# Fitting a nanobody to an NTF2 family protein

A helix face made largely of glycine, alanine and serine gives a binder little to grip, and charged side chains on a nearby strand must be either paired or left in water. That was the problem posed by this site on a nuclear transport factor 2 (NTF2) family protein from an unclassified Streptomyces.

Target: MEEPNRSLIGAFWASYATGNLSALRDDVLAADAVWHMPGRHPLSGTYRGTAAICGFLRELGTHDFRAEVLFAGADDRHVVELHDCTSGDGDLAMTWVLVFRIEHGRIAGIRHYPADAHAADTYFRNR

Starting nanobody: DVQLVESGGGLVQPGGSLRLSCAASESDLSDDWMAWYRQGPGEQRELVAVISSNGKPYYADSVKGRFTISRDNAKNMVYLLMSNLRPEDTAVYYCNRLLRRPWGQGTQVTVSS

The predicted pose of the binder on its target:
Amino acid sequence: MEEPNRSLIGAFWASYATGNLSALRDDVLAADAVWHMPGRHPLSGTYRGTAAICGFLRELGTHDFRAEVLFAGADDRHVVELHDCTSGDGDLAMTWVLVFRIEHGRIAGIRHYPADAHAADTYFRNR
Amino acid sequence: DVQLVESGGGLVQPGGSLRLSCAASESDLSDDWMAWYRQGPGEQRELVAVISSNGKPYYADSVKGRFTISRDNAKNMVYLLMSNLRPEDTAVYYCNRLLRRPWGQGTQVTVSS
């Protein structure tokens, strides 16, 4: 819980939220880290590397999601976060699971698991 | 639910200093990553500083070198020491756990001559 892998995820969010892109690139993300957003909508796809991941997060941020971490758990290779998320306009509200894969003290991959993929598709297509 | 109370704001001259405090009345903060946010007049709320559960700080570029976030887990307190204040630092300041919306009233900081 206080383990290095949970602290790494904290460092990820803190570095992104403070705009410290060099910390993300140099200390947090693996060079070839991959963020995968499933679905059939404009934001769905695979984002490789720090620049692409930050671009995805910036685009996602235009929707002003309010997120709360309901649960986080970790083992030696993974961190799982359960988020309760609502868009700024209130039109999308669901839980999302994020699974972080950790290799050699760096985030190597991130995968979204939306509770309702159809609702997510509809929301992002119409925005 | 956690109630977080911010205090220590006020009116200060440019170049001055203030220390903001964040207290939780009903929850232990010691395992949480804590953050200070601010919202200026007509602006979006922005994150300015984060402190890890182990005391490692992170700062937005706009305040790096001037602000210091700290915590005292024995007192269940988080602090923001603001030095060399500028008019652009005028805002309501909020404290919360990282990745959560601010829940308190905040504390007003006004920097003017």
């Amino acid at each position: 819980m206080e383990e290095p892998n949970r602290s790494l995820i904290g460092a990820f969010w803190a570095s992104y939220a403070t705009g410290n892109l060099s910390a993300l690139r140099d200390d947090v993300l693996a060079a070839d880290a991959v963020w995968h957003m499933p679905g059939r909508h404009p934001l769905s796809g695979t984002y490789r590397g720090t620049a692409a991941i930050c671009g995805f997060l910036r685009e996602l941020g235009t929707h002003d999601f309010r997120a709360e971490v309901l649960f986080a758990g970790a083992d030696d290779r993974h961190v799982v976060e359960l988020h309760d998320c609502t868009s700024g306009d209130g039109d999308l509200a669901m839980t999302w699971v994020l699974v972080f894969r950790i290799e050699h003290g760096r985030i190597a991959g991130i995968r979204h698991y939306p509770a309702d993929a159809h609702a997510a598709d509809t929301y992002f297509r119409n925005r | 639910d956690v109630q977080l109370v911010e205090s220590g704001g006020g009116l200060v001259q440019p170049g001055g200093s203030l220390r903001l405090s964040c207290a939780a009345s009903e929850s232990d903060l010691s395992d949480d990553w804590m953050a200070w946010y601010r919202q200026g007049p007509g602006e979006q709320r922005e994150l300015v500083a984060v402190i890890s559960s182990n005391g490692k700080p992170y700062y937005a570029d706009s305040v790096k070198g001037r602000f210091t976030i700290s915590r005292d887990n024995a007192k269940n307190m988080v602090y923001l020491l603001m030095s060399n204040l500028r008019p652009e630092d005028t805002a309501v300041y909020y404290c919360n756990r990282l990745l959560r919306r601010p829940w308190g009233q905040g504390t007003q900081v006004t920097v003017s001559s």

All structures and binding effects were computed, and none was checked by experiment. Numbering runs sequentially along each chain rather than by an antibody scheme.

Initially, binder Trp33, Leu47, Val50, Tyr58, Leu98 and Leu99 covered the target helix between Ser7 and Thr18. In CDR3, Arg100 formed a salt bridge with Glu68 on the target strand, while Arg101 sat near the like-charged target Arg66. Each variant was made from the template, meaning the best nanobody so far, and judged against it.

## p.Tyr58Gln and p.Leu99Ile

This variant was predicted to lose much of its affinity. In the template, Tyr58 of CDR2 lay against target Ala11 and Ala14, and Leu99 of CDR3 against target Trp13. The variant could not be placed reliably, so neither mutation could be singled out.

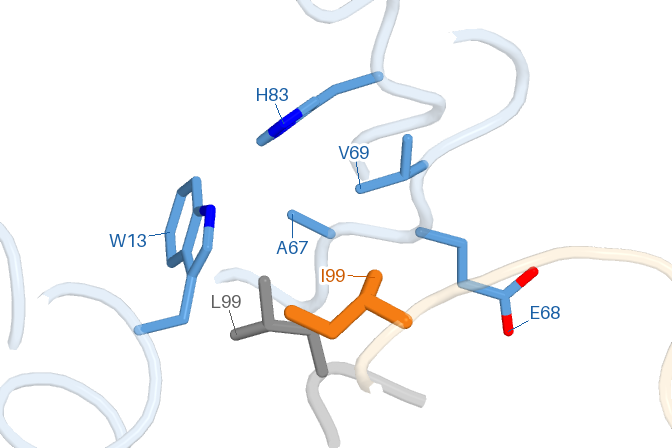
The p.Leu99Ile site with target Trp13 and Val69, showing the old side chain in gray, the new in orange and target residues in blue. The close-ups each come from a single predicted structure, whose polar contacts are dashed; the description keeps to bonds found in a majority of the models.

## p.Leu99Met and p.Arg101Tyr

Computed affinity after these mutations was about the same. Met99 kept the contact with target Trp13, added Ala67 and Val69, and made a main-chain hydrogen bond with Val69. Tyr101 rested against target Arg66, removing the like-charge pairing. These attractive contacts brought no clear gain, and the template stayed.

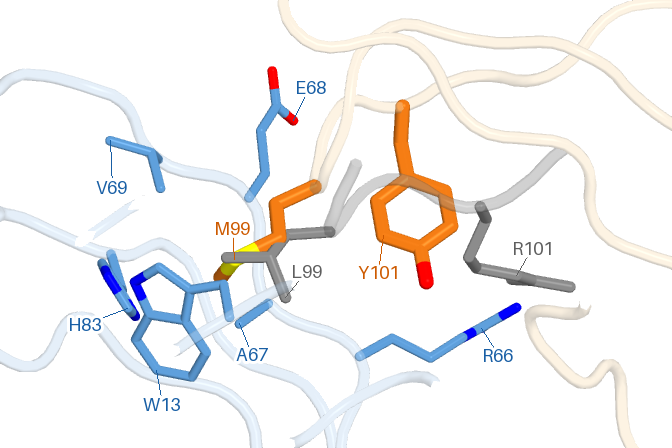
The p.Leu99Met and p.Arg101Tyr sites with target Trp13, Arg66, Ala67 and Val69.

## p.Trp33Phe and p.Tyr59Arg

Here the model expected binding to rise. Phe33 in CDR1 covered target Ser7, Gly10, Ala11 and Ala14, as tryptophan had, while position 59 in CDR2 still only grazed target Thr18. Elsewhere, binder Lys56 gained a salt bridge to target Asp27. Perhaps the smaller ring let the nanobody settle differently, although the mutations were not tested separately. Both entered the template.

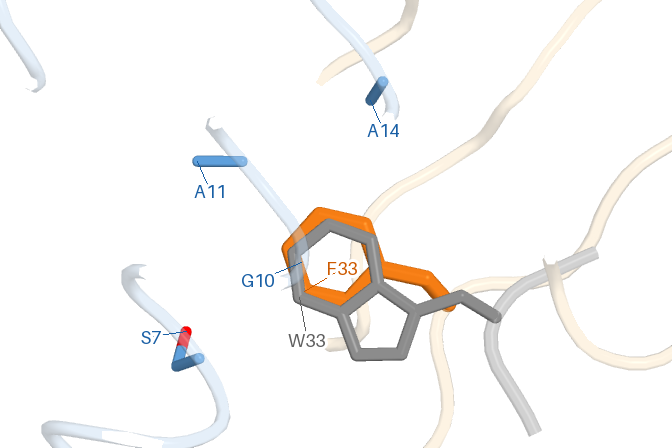
The p.Trp33Phe site with target Ser7, Gly10, Ala11 and Ala14.

## p.Tyr58Trp and p.Arg59Tyr

The predicted effect on binding was a large reduction, with no dependable pose. Tyr58 had lain across target Ala14, Ser15 and Thr18. Since position 59 merely regained its original residue, the bulkier indole at 58 was the likelier cause.

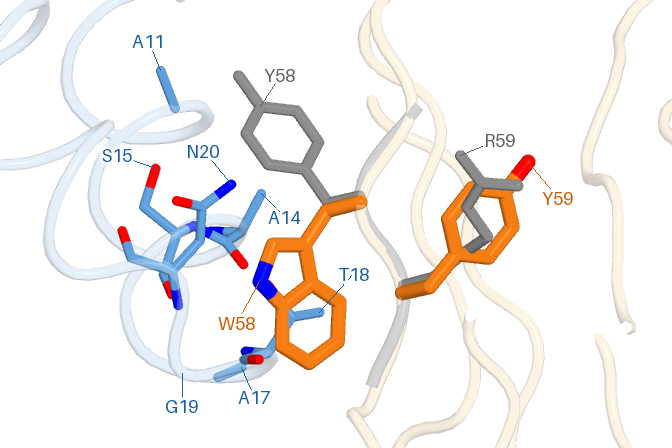
The p.Tyr58Trp and p.Arg59Tyr variant laid onto the template's pose, with target Ala14, Ser15 and Thr18.

## p.Lys56Tyr and p.Arg101His

The model suggested that this pair severely hindered recognition. In CDR2, Tyr56 gave up the salt bridge to target Asp27 and found no stable partner. Arg101 had by now paired with target Glu68 and Asp84, whereas His101 only brushed Glu68. Hydrogen bonds from binder Gln44 to target Gly88 and binder Arg45 to target Arg66 also disappeared, leaving several possible causes.

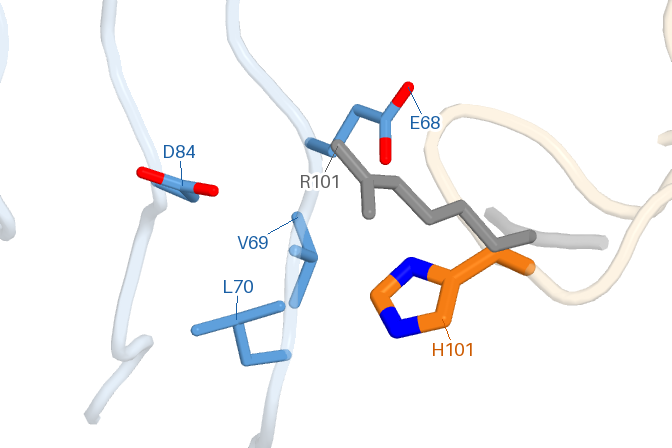
The p.Arg101His site with target Glu68 and Asp84.

## p.Asp31Lys and p.Phe33Tyr

These CDR1 mutations compromised predicted affinity. Asp31 had no lasting contact, and Lys31 scarcely reached target Glu3. Tyr33 kept the ring's packing and added hydrogen bonds to the backbone of target Ser7 and Ala11, but binder Arg45 lost its bond to target Arg66. The new bonds may not have repaid the cost of taking a hydroxyl out of water.

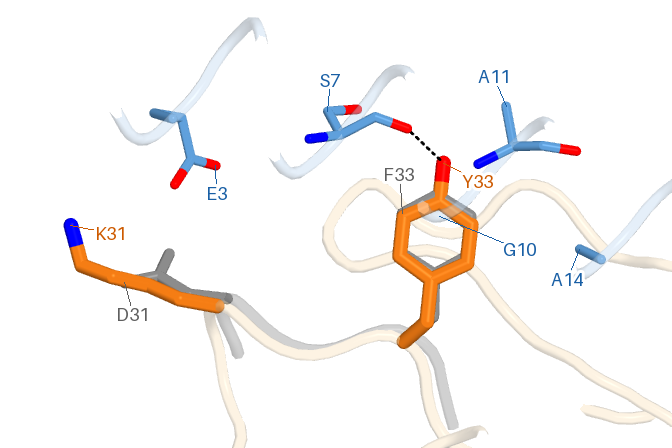
The p.Phe33Tyr and p.Asp31Lys sites with target Glu3, Ser7 and Ala11.

## p.Phe33Tyr and p.Leu99Gly

This variant suffered a large loss of modelled affinity. Tyr33 again bonded to the backbone of target Ala11. Gly99 preserved the main-chain bond to target Val69 but lost leucine's packing against Trp13 and Val69. Binder Leu98 also left target Trp13 and Ala14, and binder Arg45 lost its hydrogen bond. Glycine may have loosened CDR3, adding to any cost of Tyr33.

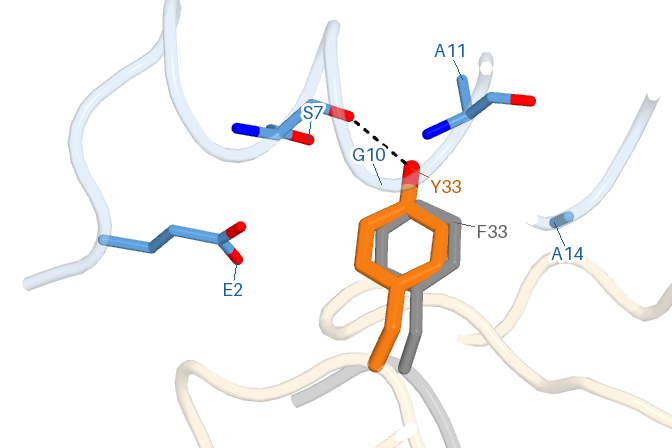
The p.Phe33Tyr site with target Ser7, Gly10, Ala11 and Ala14.

## p.Tyr58Gly and p.Arg101His

Predicted affinity turned out far lower, and the binding orientation was uncertain. The mutations removed both the ring covering target Ala14, Ser15 and Thr18 and the arginine paired with target Glu68 and Asp84. Glycine plausibly left that stretch of helix bare, though histidine could also have contributed.

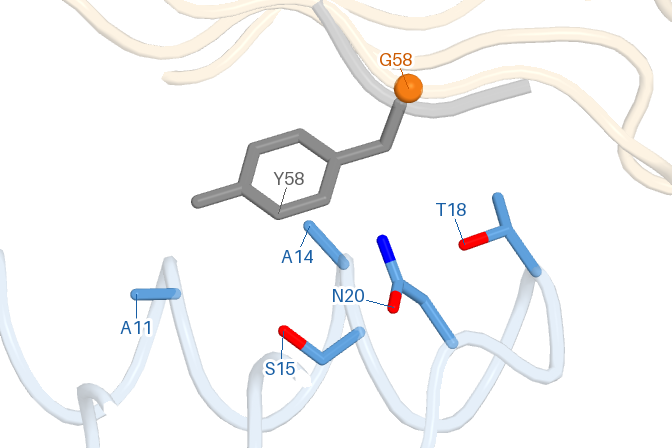
The p.Tyr58Gly site laid onto the template's pose, with target Ala14, Ser15 and Thr18.

## p.Leu99Val and p.Arg100Gly

For this pair, the model expected binding to fall sharply and found no convincing complex. Both original residues had rested on target Val69, with Leu99 also reaching Trp13. A short, branched valine beside a flexible glycine may have failed to hold CDR3 along the strand.

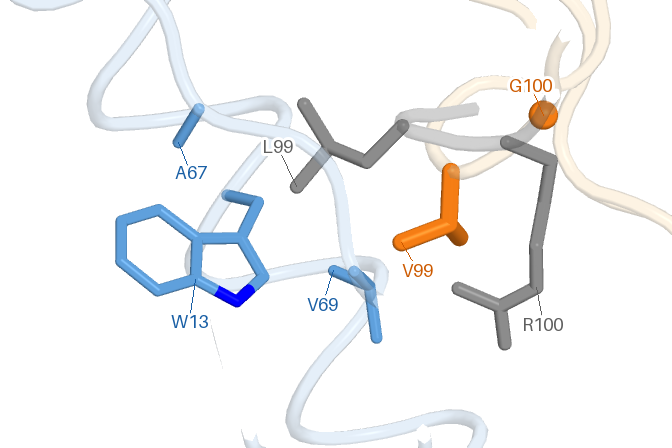
The p.Leu99Val and p.Arg100Gly sites with target Trp13, Ala67 and Val69.

## p.Asp31Lys and p.Leu99Tyr

The computed effect was roughly neutral. Lys31 again skimmed target Glu3. Tyr99 retained the contact with target Trp13 and the main-chain bond to Val69, though packing on Val69 and the bond from binder Gln44 to target Gly88 were lost. Position 99 apparently had room for a ring, but neither mutation was kept.

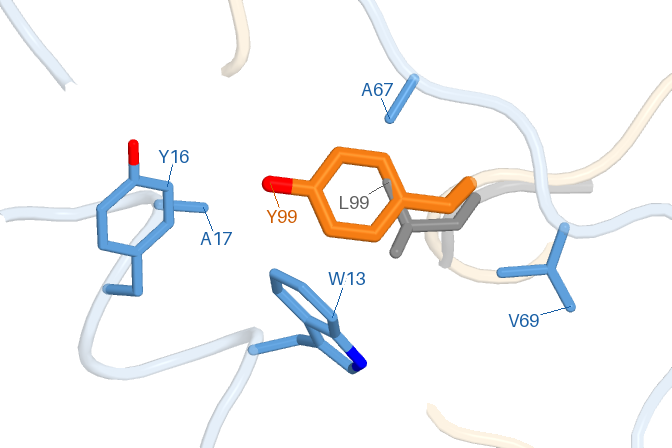
The p.Leu99Tyr site with target Trp13, Tyr16 and Val69.

## p.Pro57Ala and p.Arg101Gly

The model suggested that these mutations hardly affected recognition, and the template stayed. Position 57 in CDR2 made no persistent contact as either residue. Gly101 exchanged the salt bridges to target Glu68 and Asp84 for a backbone hydrogen bond to Glu68, and binder Arg45 released target Arg66. Those salt bridges therefore looked dispensable, casting more suspicion on the earlier p.Lys56Tyr.

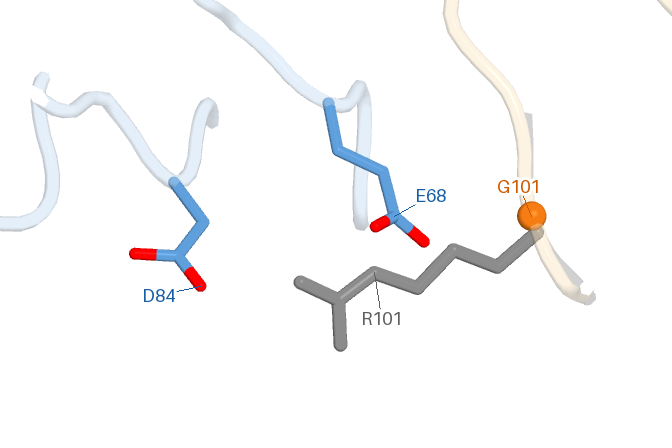
The p.Arg101Gly site with target Glu68 and Asp84.

## p.Leu98Phe and p.Arg101Ser

These CDR3 mutations boosted predicted affinity. Phe98 took over leucine's contacts with target Trp13 and Ala14, while binder Phe33 withdrew from Ala14. Ser101 replaced the salt bridges with backbone and side-chain hydrogen bonds to target Glu68. A broad ring may suit the flat helix, and serine can engage a carboxylate with little loss of freedom. Either could have helped, and both joined the template.

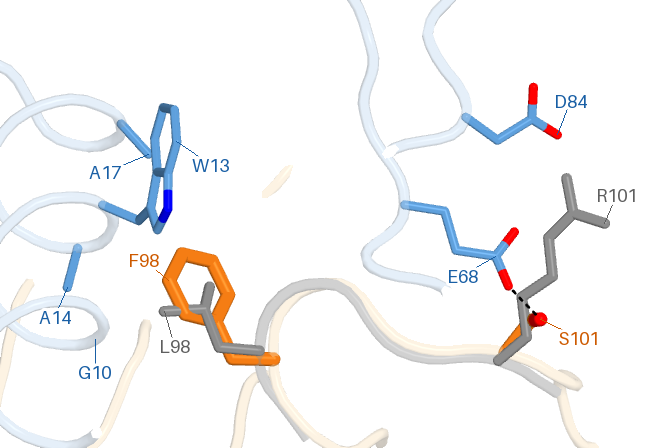
The p.Leu98Phe and p.Arg101Ser sites with target Trp13, Ala14 and Glu68.

## p.Leu99Tyr and p.Arg100Pro

The result was a steep reduction in modelled binding. Tyr99 still touched target Val69 and now bonded to Glu81, but lost Trp13 and the main-chain bond to Val69. Pro100 lost arginine's contact with target Val69, and binder Ser101 let go of Glu68. New contacts from binder Leu47 and Arg59 to target Thr18 and Asn20, respectively, did not compensate. Because Tyr99 had been tolerated earlier, proline's constrained backbone was the stronger suspect.

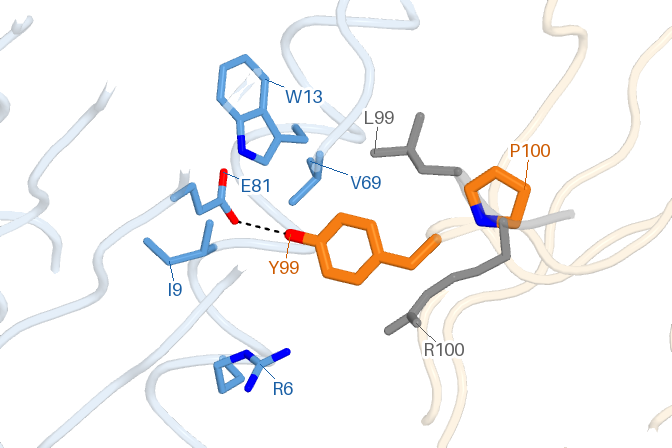
The p.Leu99Tyr and p.Arg100Pro sites, with the template laid onto the new pose beside target Trp13, Val69 and Glu81.

## p.Tyr58Phe and p.Phe98Ser

This variant was predicted to lose affinity heavily and had no trustworthy pose. Tyr58 had spanned target Ala11, Ala14, Ser15 and Thr18, while Phe98 had covered Trp13 and Ala14. Losing a whole ring at 98 seemed the greater disruption, but the missing hydroxyl at 58 could not be dismissed.

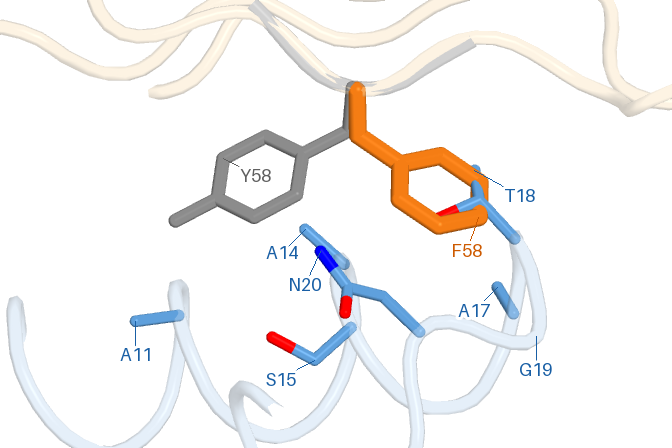
The p.Tyr58Phe site laid onto the template's pose, with target Ala11, Ala14, Ser15 and Thr18.

## p.Leu29Ile and p.Arg59Tyr

Computed affinity came out higher, and both mutations were carried forward. Position 29 in CDR1 had no regular target contact before or after, and Tyr59, like arginine, only grazed target Thr18. Binder Asp31 no longer sat near the like-charged target Glu3, which may have helped, but the mutated residues' own contacts did not explain the gain.

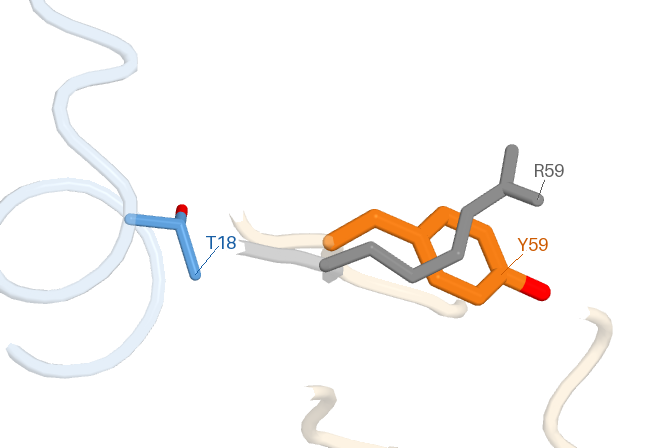
The p.Arg59Tyr site with target Thr18.

## p.Asp31Ser and p.Phe98Val

These mutations badly compromised predicted affinity and left the pose unresolved. Asp31 had only brushed target Met1 and Glu2, whereas Phe98 had pressed against Trp13, Ala14 and Ala17. Valine was probably too short to cover that patch, although it was not tested alone.

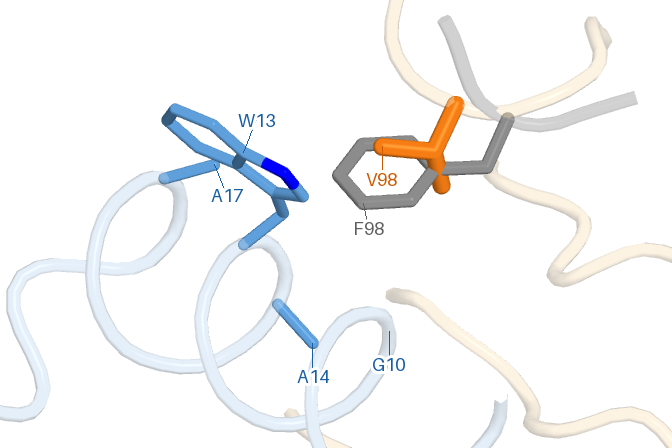
The p.Phe98Val site with target Gly10, Trp13, Ala14 and Ala17.

## The resulting design and the target's preferences

The best design carried p.Leu29Ile, p.Trp33Phe, p.Leu98Phe and p.Arg101Ser, with position 59 back at tyrosine. It was predicted to bind far better than the starting nanobody, through a confidently modelled interface.

Final nanobody: DVQLVESGGGLVQPGGSLRLSCAASESDISDDFMAWYRQGPGEQRELVAVISSNGKPYYADSVKGRFTISRDNAKNMVYLLMSNLRPEDTAVYYCNRFLRSPWGQGTQVTVSS

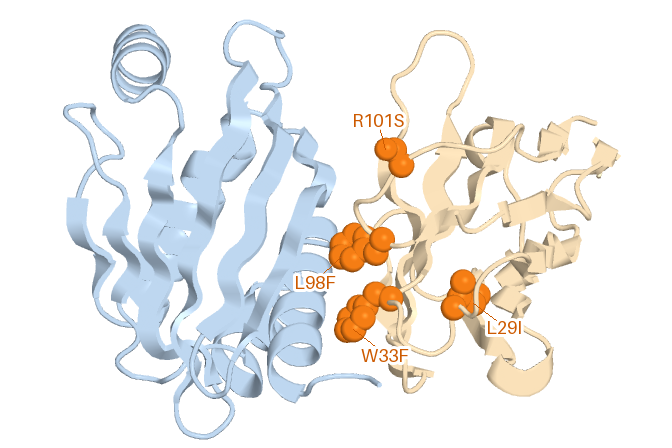
The final complex, with the target in pale blue, the binder in pale orange and side chains differing from the start as orange spheres.

The predictions favored aromatic rings laid along the target helix: binder Phe33 over Ser7, Gly10 and Ala11, Phe98 over Trp13, Ala14 and Ala17, and Tyr58 over Ala14 and Ser15, supported by binder Leu47 and Val50. At the strand, they favored a sizeable hydrophobic residue at binder position 99 that touched target Trp13 while its backbone bonded to Val69. Leucine served, methionine and tyrosine could be tolerated, and binder Arg100 added packing alongside.

Around this core, the favored design paired binder Lys56 with target Asp27 and hydrogen-bonded binder Ser101, Gln44 and Ser53 to target Glu68, Arg66 and Glu2, respectively. Position 101 needed no positive charge.

Since mutations always came in pairs, individual preferences remained inferences. Within that limit, the predictions argued against replacing binder Tyr58 or Lys56, adding a hydroxyl to Phe33, or placing small or beta-branched residues at 98 or 99, glycine or proline at 100, or histidine at 101.